Q: How can an antibody grip a surface where acidic side chains, which are costly to strip of water, lie beside nonpolar patches on helices? The target is a bacterial deazaflavin-dependent nitroreductase, and the binder is an Fv, numbered sequentially along each chain.

Target: MANAVWDALDGVREVEITVTGRKTGRQITHPVWFVLDEDSVFLVPVTGSDSQWYKNVRQTPMIEVSANGTALSSSATPITEAGRVEHVVGLFKAKYGADTVESYYPRHDVAVQVPLG

Starting Fv: VH: EVQLVQSGAEVKKPGSSVKVSCKASGGSFRAYSVSWVRQAPGQGLEWMGGIYIFFGGTNYAQKFQGRVTITADESTSTAYMELSSLRSEDTAVYYCARRNLGKPSKSAWSWGQGTLVTVSS VL: NFMLTQPHSVSESPGKTVTISCTRSSGDMGNHRVYWYQQRPGSAPTTVIYRTSNRPSGVPDRFSGSIDSSSNSASLTISGLKTEDEADYYCQSYEWSTGIRVFGGGTKLTVL

The predicted pose of the binder on its target:
Amino acid sequence: MANAVWDALDGVREVEITVTGRKTGRQITHPVWFVLDEDSVFLVPVTGSDSQWYKNVRQTPMIEVSANGTALSSSATPITEAGRVEHVVGLFKAKYGADTVESYYPRHDVAVQVPLG
Amino acid sequence: EVQLVQSGAEVKKPGSSVKVSCKASGGSFRAYSVSWVRQAPGQGLEWMGGIYIFFGGTNYAQKFQGRVTITADESTSTAYMELSSLRSEDTAVYYCARRNLGKPSKSAWSWGQGTLVTVSS
Amino acid sequence: NFMLTQPHSVSESPGKTVTISCTRSSGDMGNHRVYWYQQRPGSAPTTVIYRTSNRPSGVPDRFSGSIDSSSNSASLTISGLKTEDEADYYCQSYEWSTGIRVFGGGTKLTVL
């Protein structure tokens, strides 16, 4: 089995992401929900494009995703096309439940792709 | 265990449409994505498009955009692929294949048996 | 868009090892997952490798997959070749940004 990160994340409900603060340059760690699909981890910022960690990723795309003693650093890609954002939100609804996602995610204007590399 | 059973072979005239079905047994149908892949005689595999059952999201290969429609009916656990404006070069075996979204990191595609569609005048 | 190029055919003797290549024309293969399918004559394809290197239940461990970033290619390796391994093999990759999948042209494996 060559992809230890995929195994460590399978069945996991929450990961930590580590981003670089855009003002200070220091590392900031956040617990977030995520989905795995094909070649990537996908994230949805709770307040969409207003989210601080999203703004940090826009400036410094390198992001670390970690859970269960395993970590991966990769270059995050913003997803801003509405149809592709809706697709990611659909994956979240499949994992966490549609009512839960609608309740906790008031904005669906962006998502983030983190390729597993 | 997921088993995929496709509708039977069809003979069609040019200019008509065909709708191939792919019925799943076992498991939660909503938990899957379905792709459609065709293979002309003596040729390789060609991806046509797919659907995410839970939210109905579809993607189509550019070659088939405008001619293919992929749908699903949760009440019958059946996915469909409809190809319109048929031509003789659309003669092929059409396969459905499914992947479990609930565990996408561990899921491999399961393939249906194939449906031969012959387009002849 | 991108293409996946496979050799048209390969052959090898029973008990030996064969490697089937799959080269991506543009974009970085290492940033994408590769899938491998086996198809025997007259049969539907079956998945032998998913997400580059993982085997589905029931696929023998003599089947393995890898990526070589320097050549922008993936490989399916079959060790301990058996006559039942004689089949067509297709690679496939998925492009998230467009939601499309692309198959390689296929490789006919002959076990002599």

A: Buried charges generally need polar partners, and nonpolar patches need a close fit. All structures and outcomes here are computed, with nothing measured in a lab. Each trial is compared with the reference, the best design so far.

Q: VL W96 rests against target F42, R84, H87 and V88, and its backbone hydrogen-bonds to R84. Does W96S gain or lose affinity?

A: It is predicted to lose affinity. No reliable pose emerges, but serine probably cannot cover the surface that the indole does.

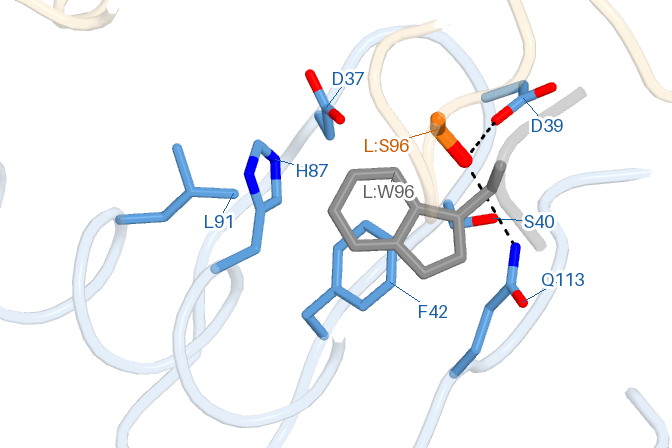
VL W96S near target F42, H87 and L91, with the old side chain gray, the new one orange and target residues blue. In every panel, a dashed line is a polar contact in that particular model; the description keeps to bonds found in a majority of the models.

Q: With VL W96R at that same patch, how well does the Fv bind?

A: Less well, the prediction says, so tryptophan stays. The pose is again uncertain, though side-chain length alone seems a poor substitute for the ring.

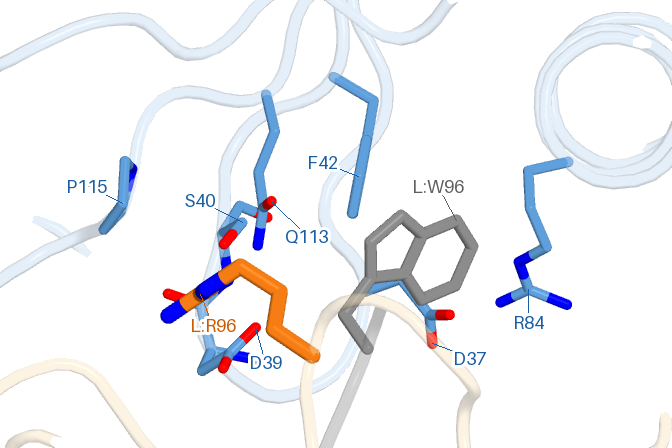
VL W96R, overlaid on the earlier design's pose, near target F42 and R84.

Q: VL R33 touches target W6, D39 and L116 and hydrogen-bonds to the L116 backbone. What happens to binding with R33A?

A: Predicted binding goes up sharply, making this the reference. Alanine sits against D39 and hydrogen-bonds to it through its own backbone. Elsewhere, VH F55 reaches target L91 and VL N54 bonds to target N3. Removing bulk may let the Fv settle better.

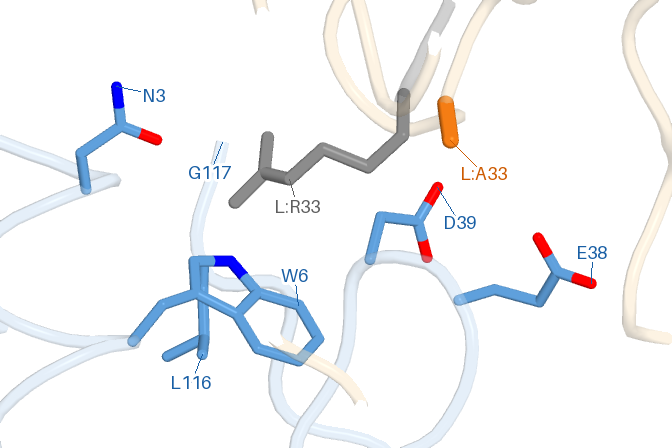
VL R33A near target W6, D39 and L116.

Q: What happens to affinity when VL N54R replaces that partner of target N3?

A: Computed affinity holds steady, and the reference stands. Arginine contacts N3, bonds to its backbone and forms a salt bridge with target D7. Desolvation may offset these gains.

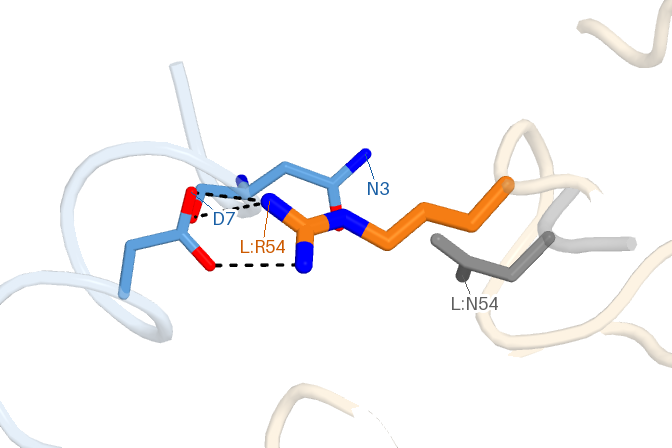
VL N54R near target N3 and D7.

Q: VH L101 only grazes target D37. Is L101I better, worse or the same?

A: About the same in the prediction, so it is not kept. Isoleucine brushes target L36, D37 and L91, probably too lightly to matter.

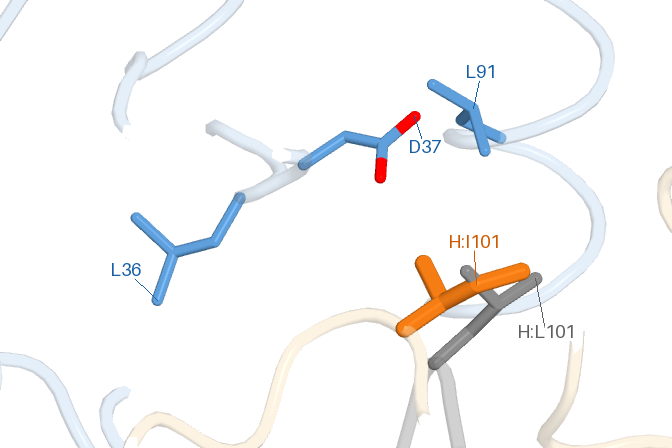
VH L101I near target L36, D37 and L91.

Q: VH K103 hardly reaches target D10. Does K103R tend to improve or spoil binding?

A: It is predicted to do neither, and lysine stays. Arginine is just as marginal at D10. VH P104 and S105 gain contacts there, while P104 loses target W6.

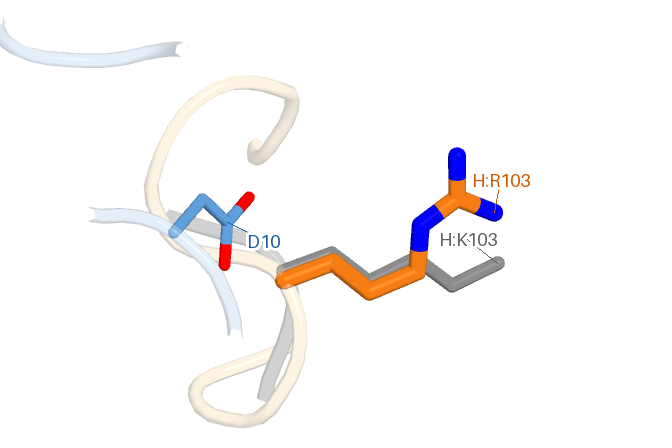
VH K103R near target D10.

Q: Take VH K103H with VL A33H, S97E and G99L. A33 contacts target D39, K103 skims target D10, and S97 and G99 skim target R84. Is affinity gained or lost?

A: A large loss is predicted, with no dependable pose. Histidine might restore crowding at VL 33, but no single mutation can be blamed.

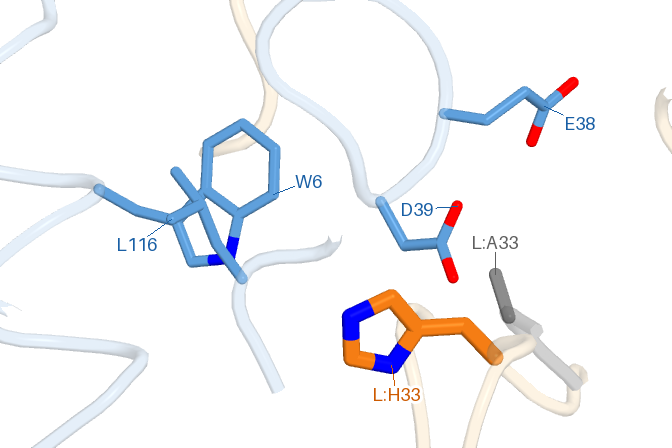
VL A33H near target W6, E38 and D39.

Q: VL Y35 hydrogen-bonds to target E38. How well does the Fv bind after Y35H?

A: It is expected to bind far less well. The complex cannot be placed with confidence, but the shorter histidine plausibly misses the carboxylate that tyrosine's hydroxyl reaches.

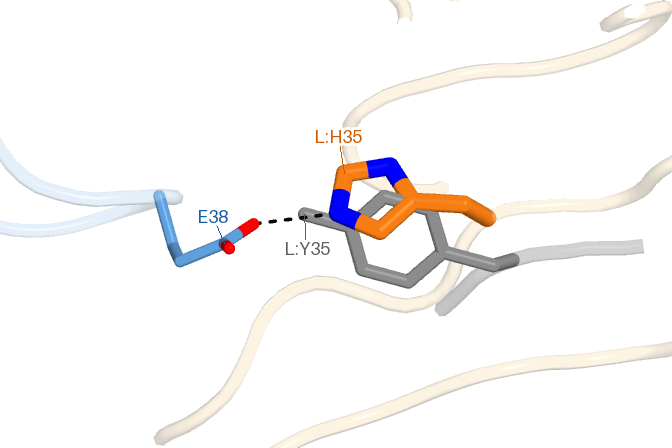
VL Y35H near target E38.

Q: VH F55 lies on target H87, G90 and L91. What happens to binding with F55Q?

A: Modelled binding drops steeply, and no trustworthy pose results. Glycine leaves a flat spot on the helix, which probably suits a ring better than a flexible amide.

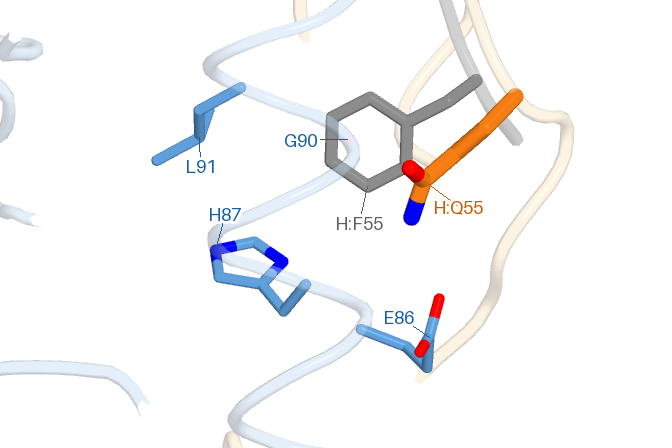
VH F55Q near target H87, G90 and L91.

Q: VH F54 leans on target K93 and A94, VH L101 and K103 graze target D37 and D10, and VL T52 has no stable contact. What happens to affinity with VH F54Y, L101I and K103R plus VL T52K?

A: Predicted affinity rises, and all four enter the reference. Y54 keeps its packing and bonds to the K93 backbone. R103 touches target G11 and forms a salt bridge with D10, K52 meets target G117, and I101 stays peripheral. Since L101I and K103R are neutral alone, the other mutations or the combination may be responsible.

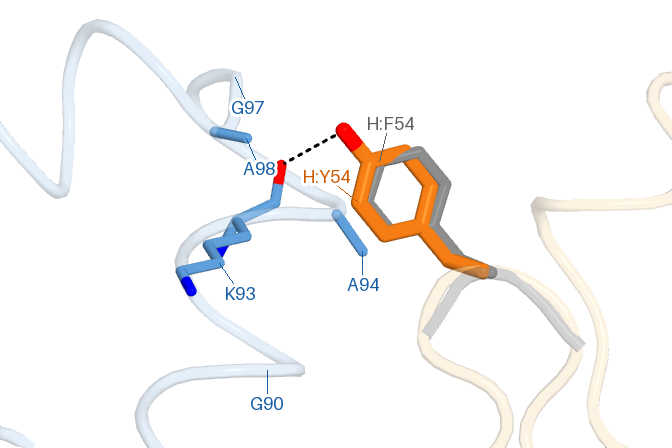
VH F54Y near target K93 and A94.

Q: VH R99 forms salt bridges with target D37 and E38. Is R99K better, worse or the same?

A: The computed result is about the same, and arginine stays. Lysine retains only the E38 bridge, which apparently suffices.

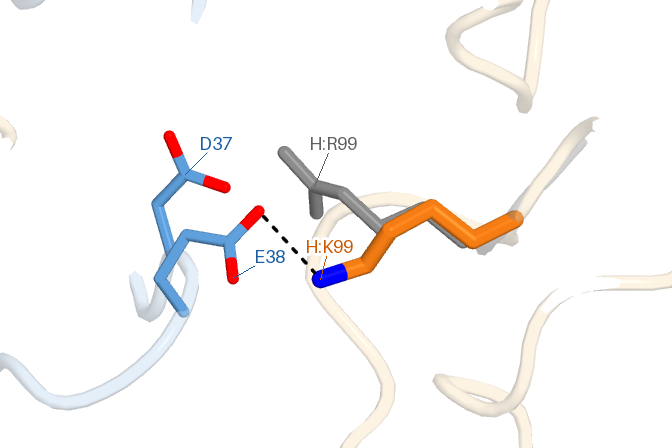
VH R99K near target D37 and E38.

Q: Facing those same acids, does VH R99H improve or spoil binding?

A: It is predicted to spoil it. Histidine scarcely reaches E38. Given the lysine result, this position probably needs a long, positive side chain.

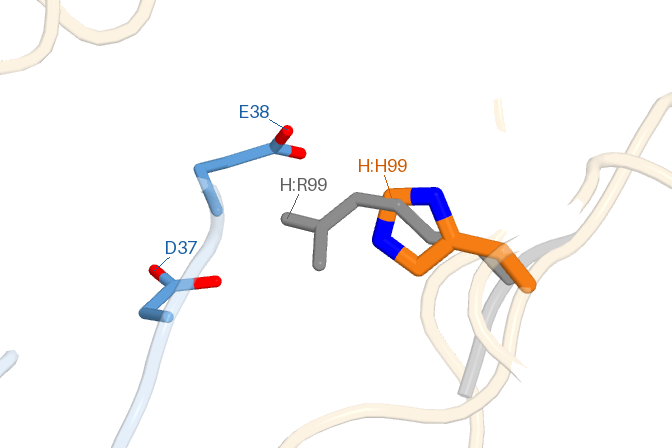
VH R99H near target D37 and E38.

Q: VH Y54 contacts target K93 and A94, and VH R103 target D10 and G11. VL Y35 bonds to target E38, and VL S97 skims target R84. Do VH Y54R and R103L with VL Y35L and S97G gain or lose affinity?

A: They lose a great deal of predicted affinity, leaving the pose unresolved. Removing the Y35 hydroxyl is a plausible cause, echoing Y35H, but this trial does not isolate it.

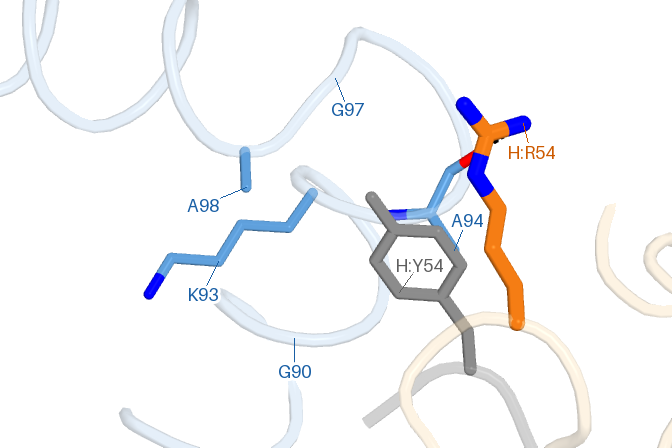
VH Y54R near target K93 and A94.

Q: VL T98 just brushes target R84. How well does the T98L variant bind?

A: About as well as before, by prediction, so it is not adopted. Leucine makes no lasting contact, suggesting that this position lies at the rim.

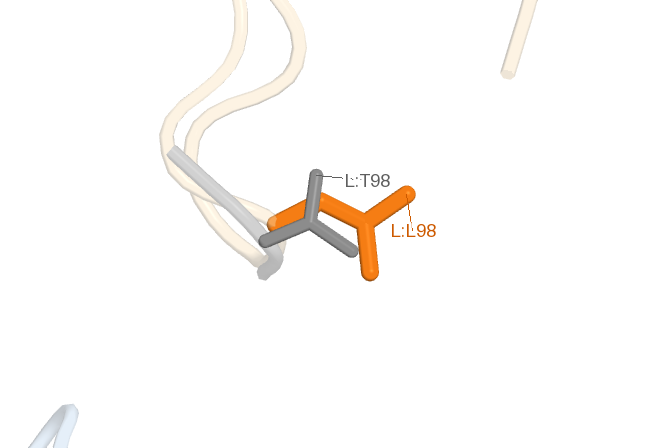
VL T98L, with no target residue close enough to draw.

Q: VH G102 shares a backbone-to-backbone hydrogen bond with target L36. What happens to binding with G102L?

A: Modelled binding goes up, and this becomes the reference. Leucine trades that bond for packing against target A94 and K95, while VL S53 gains a bond to target N3. Burying more nonpolar surface probably outweighs the loss.

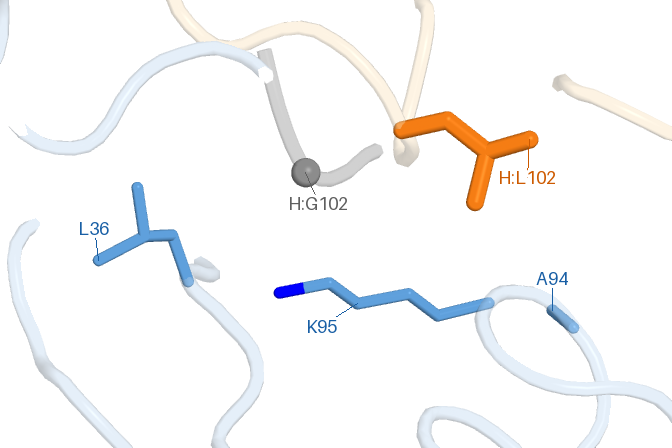
VH G102L near target L36, A94 and K95.

Q: VH P104 touches target W6, D10 and L36. In VL, A33 touches target E38 and D39, K52 now pairs with D39, and G99 grazes target R84. What happens to affinity with VH P104Y plus VL A33Y, K52S and G99Y?

A: Predicted affinity falls. The tyrosines add contacts, including Y104 with target L9, Y33 with W6 and Y99 with target H87. However, the K52 salt bridge and the VL W96 backbone bond to R84 disappear. Those losses or crowding may be responsible.

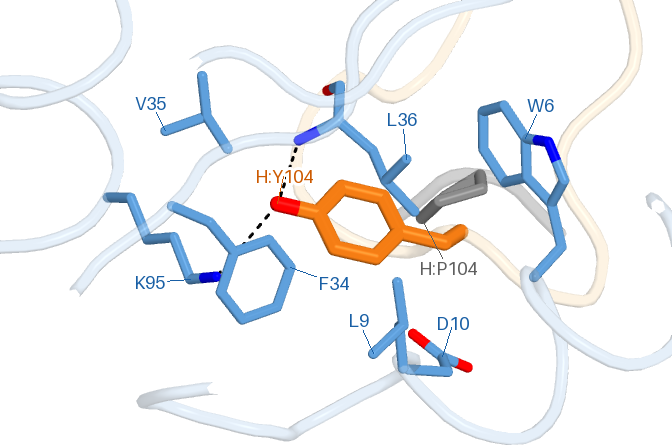
VH P104Y near target W6, L9, D10 and L36.

Q: VH N59 skims target R84 and H87, VH R103 and S105 engage target D10, and VL W96 covers target F42, I79, R84 and V88. Are VH N59E, R103H and S105N with VL W96E better, worse or the same?

A: About the same in the prediction, so the reference stands. E59 forms a salt bridge with R84, while H103 and N105 only brush D10. E96 touches F42 and target Q113 and keeps its backbone bond to R84. Tryptophan is thus replaceable in this combination, perhaps because the new bridge compensates.

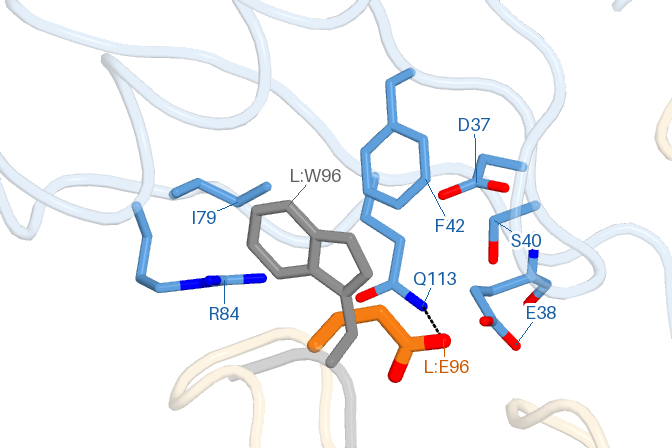
VL W96E near target F42, R84 and Q113.

Q: Which design ranks best overall?

A: The one carrying VH F54Y, L101I, G102L and K103R with VL R33A and T52K. Its predicted binding is far better than the start's, and its interface is modelled with confidence.

Final Fv: VH: EVQLVQSGAEVKKPGSSVKVSCKASGGSFRAYSVSWVRQAPGQGLEWMGGIYIYFGGTNYAQKFQGRVTITADESTSTAYMELSSLRSEDTAVYYCARRNILRPSKSAWSWGQGTLVTVSS VL: NFMLTQPHSVSESPGKTVTISCTRSSGDMGNHAVYWYQQRPGSAPTTVIYRKSNRPSGVPDRFSGSIDSSSNSASLTISGLKTEDEADYYCQSYEWSTGIRVFGGGTKLTVL

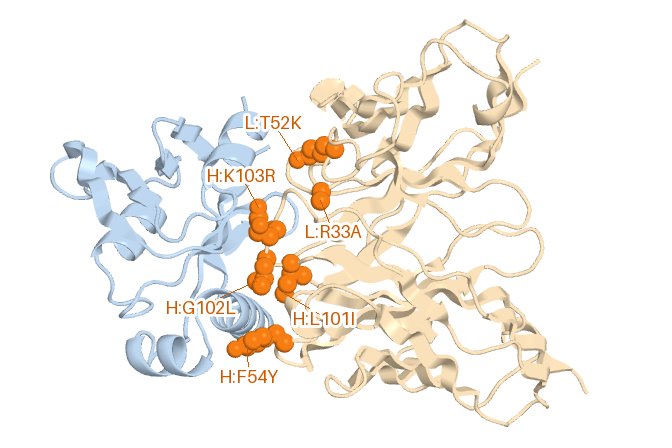
The final complex, with the target pale blue, the binder pale orange and side chains that differ from the start as orange spheres.

Q: What does this target want from a binder?

A: The predictions favor polar partners for its acids. Target D37 and E38 are met by tyrosines at VH 52 and VL 35, by VL R101, and by VH 99, where arginine or lysine serves. VH R103 and S105 engage target D10, and VL R51 and K52 pair with target D39, though their individual value is unproven.

Along the target helix from H87 to K95, the predictions favor rings at VH 54 and 55 and leucine at VH 102. They also favor a small residue at VL 33, and tryptophan over serine or arginine at VL 96.

They argue against histidine at VL 35 or VH 99, glutamine at VH 55, and adding bulk merely to make more contacts.